# Editing a minibinder against PqiC

The target is the membrane integrity-associated transporter subunit PqiC from Lichenicola.

Target sequence: MKPTVSLLLASLALAGCAAPGLRTYVLTGPEFATARPAVEALSTTIIEVRPVLLPDHLDSRDILRRVGANELVASHNGRWGDRLSVGIRLAIAADLQARLPQDSIVTTSPIQPDFRRLNLTITSFELDQAGTLAVDASWSIETTRPPAILARRRARIVVTGVAMDDRAQVAAMSGLLDRLASVITPGL

Starting binder: GEDSKITVYIEVEKFIKDKNGKEKEIFRLEGKNSVDASDDEAFEEFVKEIIEKGEKLAKEVLQ

Folding the sequences together gives this model.
């Protein structure tokens, strides 16, 4: 009779699935890094932020760092609350809404026929061993009435001096997304 | 950090679609600047300049 031993082994296995001290992080705006625009806007524009496109190897819950030309390592102490693409989408939407308080930034398809779409692709978003964090992004802004692409733009934003710990990385990534939002805003 | 730099590279492209739906690039404008990480105003002024220049070129090319 060894049912007690089997239950103990199963209990130990379940306990081993939860690492002590693991923190969950979210990319959120804002801490406002910039003042709101002073320009008075009399119209409300609806802007849909589409699902953000991200390379599959980045689009996980792992907080990744580059440690070599062909090597990324995951943090042992923290992870994202959602897939990174979801976190980026929500952070960008929040950052844009903060910068455009007179407009409606949404992440669901609008019922109204006249709105704009932001199509955002992130091709790189990583911290390396030198403390360099970079985002490489391209986006287009499309109207629905008439259907048209207003602009296609690309930016690479590089920040140095980022400490190699989860809190510093997450804060820097949130700030860098706010900078990206400031680059996107003029085309909306 | 207070000693951190932000380097931004911005590329503004304008495309049109031909009758077959293929994209044809009509211009590409690139800009680069480095500012202190804490200098939000300098960053945003540079971004505004590049975007405005791109919009002006788009207008001129697409008249």
């Amino acid at each position: 009779m060894k049912p007690t031993v089997s239950l103990l082994l199963a209990s130990l296995a379940l306990a081993g699935c939860a690492a002590p001290g693991l923190r969950t992080y979210v990319l959120t705006g804002p801490e406002f890094a910039t003042a709101r625009p002073a320009v008075e806007a009399l119209s409300t524009t609806i802007i849909e932020v589409r699902p953000v496109l991200l390379p599959d190897h980045l689009d996980s819950r792992d907080i990744l760092r580059r440690v070599g030309a062909n090597e990324l390592v995951a943090s042992h102490n923290g992870r994202w609350g959602d897939r990174l693409s979801v976190g980026i989408r929500l952070a960008i939407a929040a950052d844009l809404q903060a910068r455009l308080p007179q407009d409606s930034i949404v992440t669901t398809s609008p019922i109204q026929p006249d709105f704009r779409r932001l199509n955002l692709t992130i091709t790189s978003f990583e911290l390396d061993q030198a403390g360099t964090l970079a985002v490489d992004a391209s986006w287009s802004i499309e109207t629905t009435r008439p259907p048209a692409i207003l602009a296609r733009r690309r930016a690479r934003i590089v920040v140095t001096g980022v400490a190699m710990d989860d809190r510093a990385q997450v804060a820097a990534m949130s700030g860098l997304l706010d900078r990206l939002a400031s680059v996107i805003t003029p085309g909306l | 950090g207070e000693d951190s730099k932000i380097t931004v590279y911005i590329e503004v492209e304008k495309f049109i679609k031909d009758k077959n739906g293929k994209e044809k690039e009509i211009f590409r404008l690139e800009g680069k600047n480095s500012v202190d990480a804490s200098d939000d105003e300098a960053f945003e002024e540079f971004v505004k300049e590049i975007i405005e220049k791109g919009e002006k070129l788009a207008k001129e090319v697409l008249q």

Every structure and binding outcome here comes from computation rather than experiment.

Round 1. Are V8W and E55D together neutral for the starting binder, our first parent? Prediction: no, they are detrimental. Binder V8 rests against target I157, and binder E55 forms a salt bridge with target R153. The variant cannot be placed reliably on the target. Tryptophan may be too bulky or aspartate too short, but neither is tested alone. The parent stays.

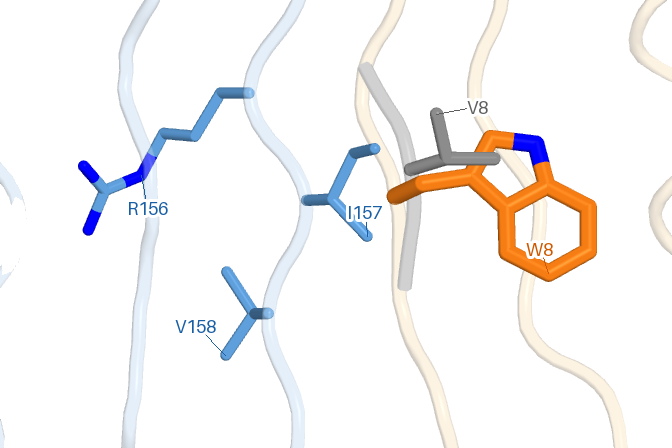
Binder edit V8W near target R156, I157 and V158, with the old side chain gray, the new one orange and target residues blue. The close-ups each come from a single predicted structure, whose polar contacts are dashed; some don't hold up in repeat predictions, and the text doesn't count them.

Round 2. Are I6T, D39Y and D40S worth making? Prediction: probably not, as binding is expected to fall. Binder I6 lies against target V159 and R179, while binder D39 grazes that arginine and D40 pairs with its charge. No dependable complex emerges, possibly because the edits remove both nonpolar surface and negative charge here. All three are dropped.

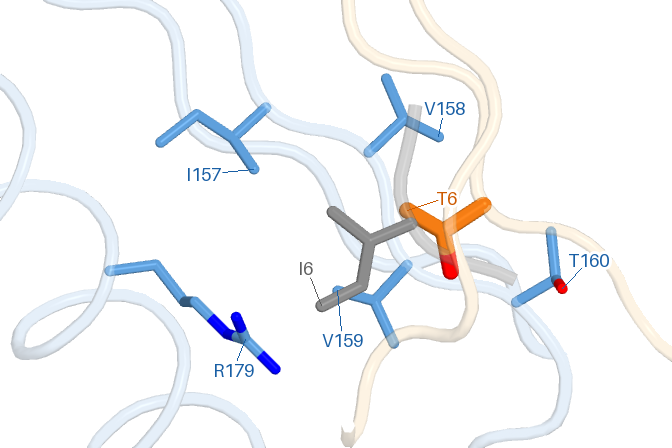
Binder edit I6T, overlaid on the parent's pose, near target I157, V159 and R179.

Round 3. If the parent acquires K5L and V47M, which way does binding move? Prediction: downward, most likely. Binder K5 holds target T160 through its backbone, and V47, on the binder's helix, meets target V183. The longer methionine may crowd that contact, though the variant's placement is too uncertain to tell. The parent is unchanged.

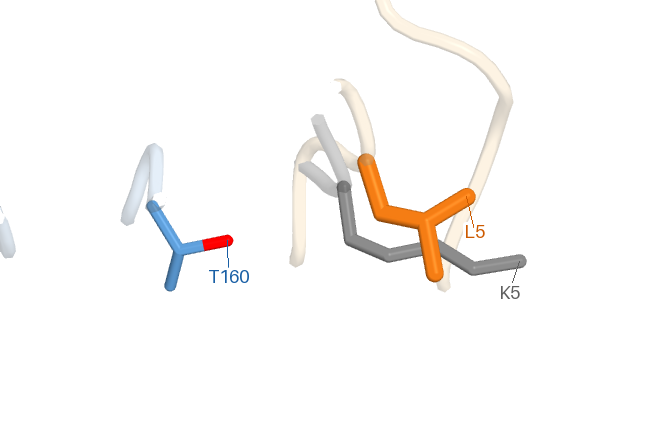
Binder edit K5L beside target T160.

Round 4. Does the variant with K5L and Y9M enhance binding? Prediction: yes, it does. Both positions lie on the binder's first strand. Before and after, position 5 makes backbone hydrogen bonds to target T160, and position 9 both pairs with the backbone of target R156 and leans against that residue. These unchanged contacts do not explain the gain. The variant becomes the parent.

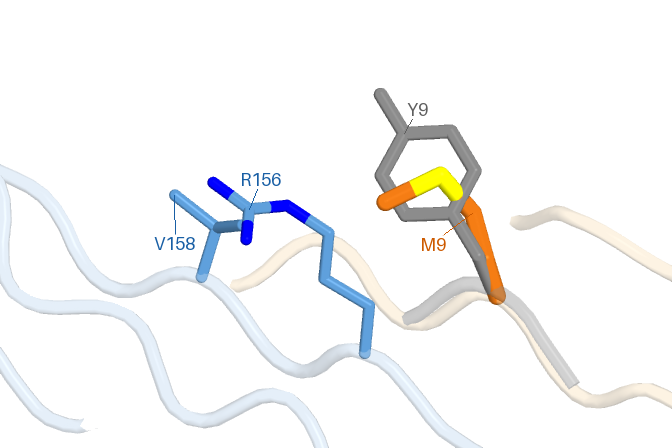
Binder edit Y9M near target R156 and V158.

Round 5. Are L5K and I6L neutral as far as binding goes? Prediction: yes, roughly neutral. The restored lysine keeps the backbone bonds to target T160, which need no particular side chain. Binder L6 still touches target V159 and R179, though it misses the parent's contact with I157. Neither edit is kept.

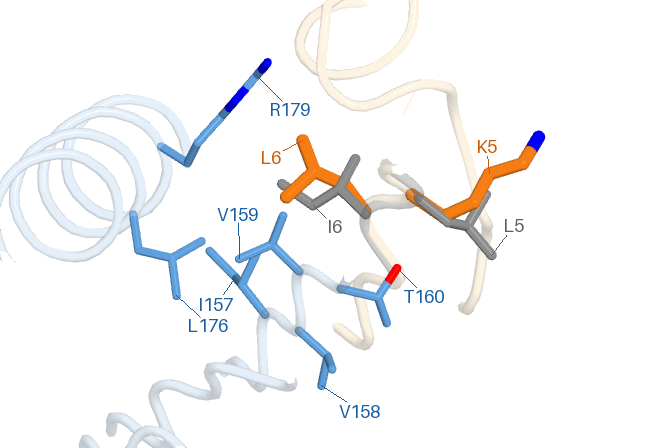
Binder edits I6L and L5K near target I157, V159, T160 and R179.

Round 6. What about E23L, F43K and I51M: worth it? Prediction: probably not, with a large fall in binding expected. In the parent, E23 forms a salt bridge with target R152, F43 nestles among target I157, R179 and V183, and I51 meets target R153 and P186. The variant finds no convincing binding position. Lysine in a largely nonpolar patch beside an arginine is a plausible cause, although the other edits may contribute. The parent stands.

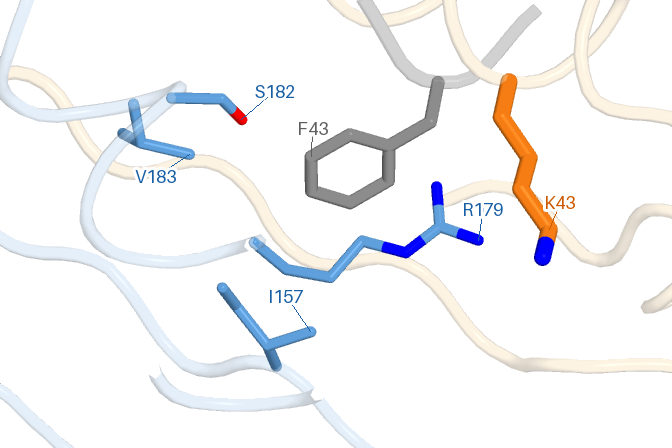
Binder edit F43K, overlaid on the parent's pose, near target I157, R179 and V183.

Round 7. Suppose the parent takes on V8P, V12I and K14R: where does binding go? Prediction: most likely down. Binder V8 contacts target I157, V12 brushes target R152 and R153, and K14 hydrogen-bonds to the backbone of target L150. The variant's contacts cannot be modelled with confidence. Proline lacks a backbone NH and fits strands poorly, so it may distort the strand that pairs with the target. The edits are discarded.

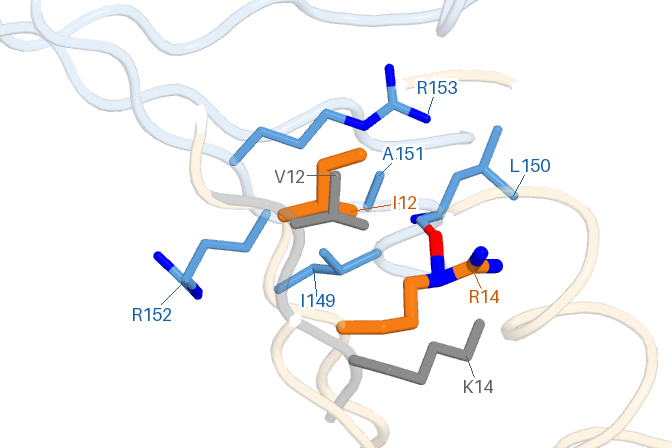
Binder edits K14R and V12I near target L150, R152 and R153.

Round 8. Do L5T and E44Q strengthen binding? Prediction: yes, they enhance it. Binder T5 keeps the backbone bonds to target T160 and adds another hydrogen bond to it. On the helix, Q44 trades a salt bridge with target R99 for a hydrogen bond to target S182. Binder V12 also settles against target R153. Either edit could be responsible, and both carry forward.

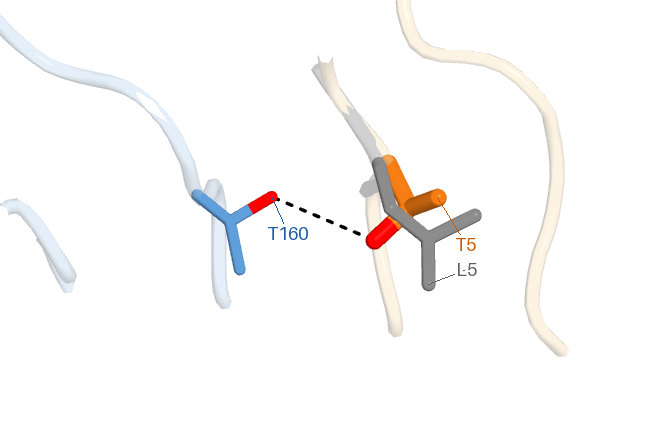
Binder edit L5T beside target T160.

Round 9. Is the combination of I6L, N33K and I51Y neutral? Prediction: no, it is beneficial. Binder Y51 preserves the packing with target R153 and P186 and adds a hydrogen bond to the backbone of target V183, something isoleucine's side chain cannot do. Binder L6 exchanges target V159 for I157 while keeping R179, and position 33, on the second strand, has no lasting contact either way. Binder E55 loses its salt bridge with target R153. The tyrosine is an appealing but unproven explanation, and all three edits join the parent.

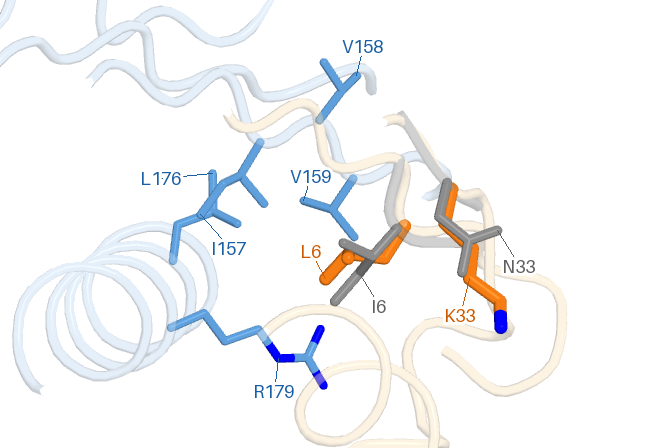
Binder edits I6L and N33K, with target I157, V159 and R179.

Round 10. Is it worth trying T5L, V12I and K56R? Prediction: probably, as a gain in binding is expected. Binder position 5 retains its backbone bonds to target T160, I12 sits against target R153 as valine does, and helix position 56 still has no stable partner on the target. Binder F43 loses contact with target I157. Nothing in these contacts accounts for the improvement, but this is the new parent.

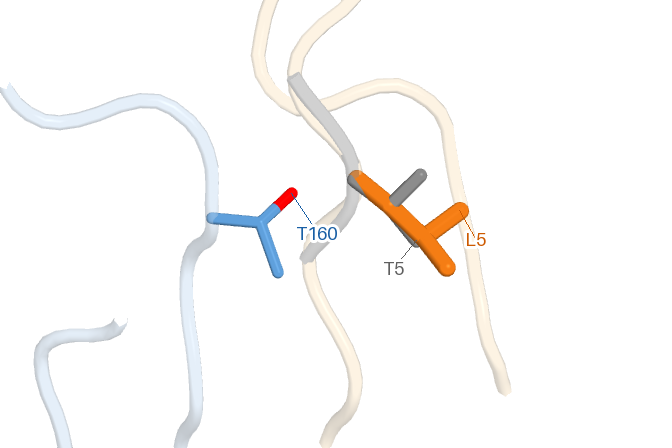
Binder edit T5L beside target T160.

Round 11. With F15K and Q44E added, which direction would binding take? Prediction: probably neither, as it stays about flat. Binder K15 gives up phenylalanine's contact with target R152, while E44 swaps the hydrogen bond to target S182 for a salt bridge with target R99. The effects may cancel, or each may be small. The parent is retained.

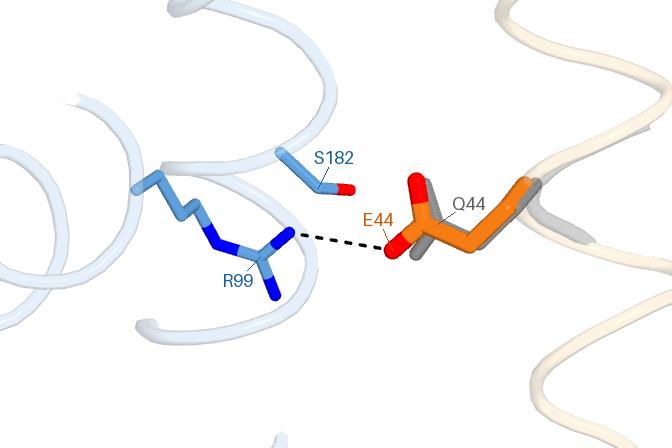
Binder edit Q44E near target R99 and S182.

Round 12. Do E23N and A37N improve binding? Prediction: no, it is essentially unaltered. Uncharged binder N23 loses the salt bridge and only skims target R152. In a binder loop, N37 keeps the backbone bond to target R179, adds another hydrogen bond to it and reaches target V159. That may offset the loss, and neither edit is adopted.

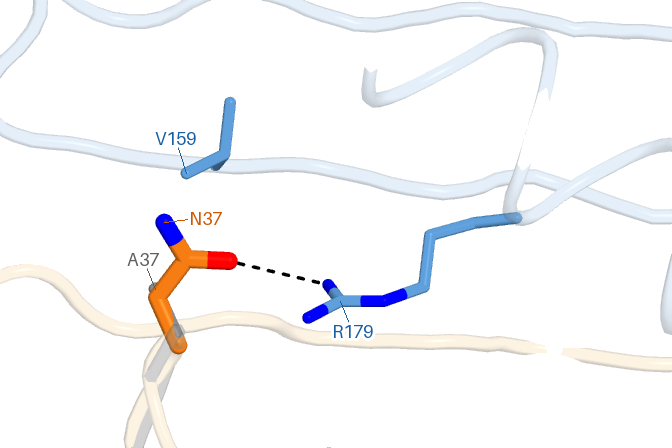
Binder edit A37N near target V159 and R179.

Round 13. Are Q44N and I50V a neutral pair? Prediction: no, they help. Both shorten side chains on the binder's helix. N44 loses the hydrogen bond to target S182, leaving a faint touch, and position 50 has no persistent contact before or after. Elsewhere, binder E13 gains a salt bridge with target R152, and binder K14 tucks against target I149 and A151. This suggests an indirect benefit from a shift in fit. Both edits are kept.

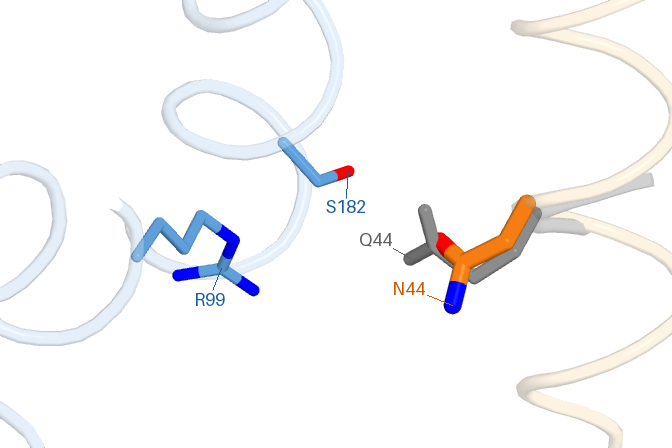
Binder edit Q44N near target R99 and S182.

Round 14. Would E23Y, A37E and L62A be worthwhile? Prediction: probably not, since binding is expected to drop sharply. Binder Y23 abandons the salt bridge with target R152 to touch target I149 and bond to its backbone. Binder E37 keeps its backbone bond to target R179 and adds contact with V159, while the small A62 loses leucine's hold on target I149. The contacts just gained by binder E13 and K14 also vanish. Loosening around target I149 and R152 may explain the drop, and the parent stays.

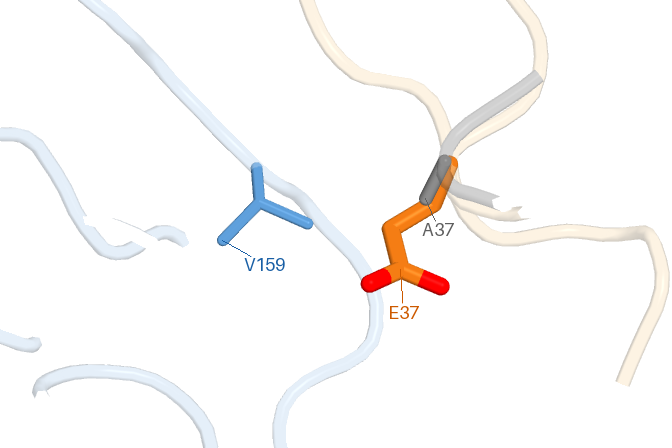
Binder edit A37E beside target V159.

Round 15. If the parent picks up S4R and L5I, how does binding move? Prediction: it probably stays level. Binder R4 replaces serine's hydrogen bond to the backbone of target T160 with one to G161, and lies along target V159 and V162. Binder I5 keeps the backbone bonds to target T160. The added contacts bring no clear computed gain, so the edits are left out.

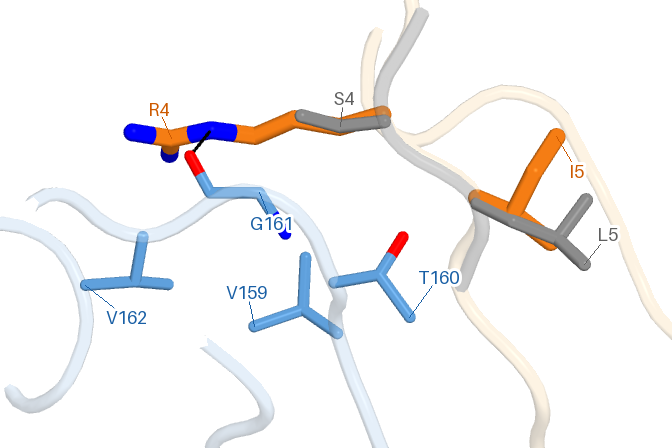
Binder edits S4R and L5I near target V159, T160, G161 and V162.

The best design is the parent from round 13, which is predicted to bind far better than the start and has a confidently modelled interface. It carries K5L, I6L, Y9M, V12I, N33K, E44N, I50V, I51Y and K56R.

Final binder: GEDSLLTVMIEIEKFIKDKNGKEKEIFRLEGKKSVDASDDEAFNEFVKEVYEKGERLAKEVLQ

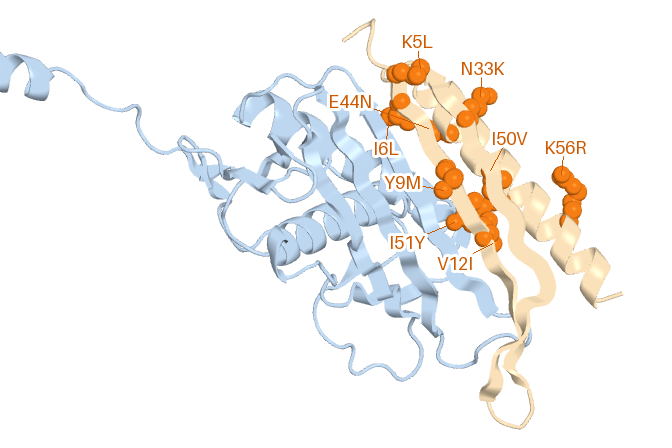
The final complex, with the target pale blue, the binder pale orange and side chains that differ from the start as orange spheres.

What does PqiC want from a binder? The predictions favor a strand whose odd positions from 5 to 15 pair backbone to backbone with the target, from T160 back to L150. Between them, nonpolar binder L6, V8 and I10 cover target I157 and V183. The binder's helix adds hydrophobic F43 and V47 against target V183, a tyrosine at 51 that both packs and hydrogen-bonds, and L62 against target I149. Acidic binder residues suit the target's arginines: E11 meets R154, E13 and E23 meet R152, and D40 meets R179. Binder positions 5 and 44 appear to accept several side chains.

The predictions disfavor binders with proline or tryptophan at 8, lysine at 43 or methionine at 47, along with those that strip nonpolar and acidic partners from target R179 or from the patch around target I149 and R152. These edits all come in combinations, so each warning is an inference.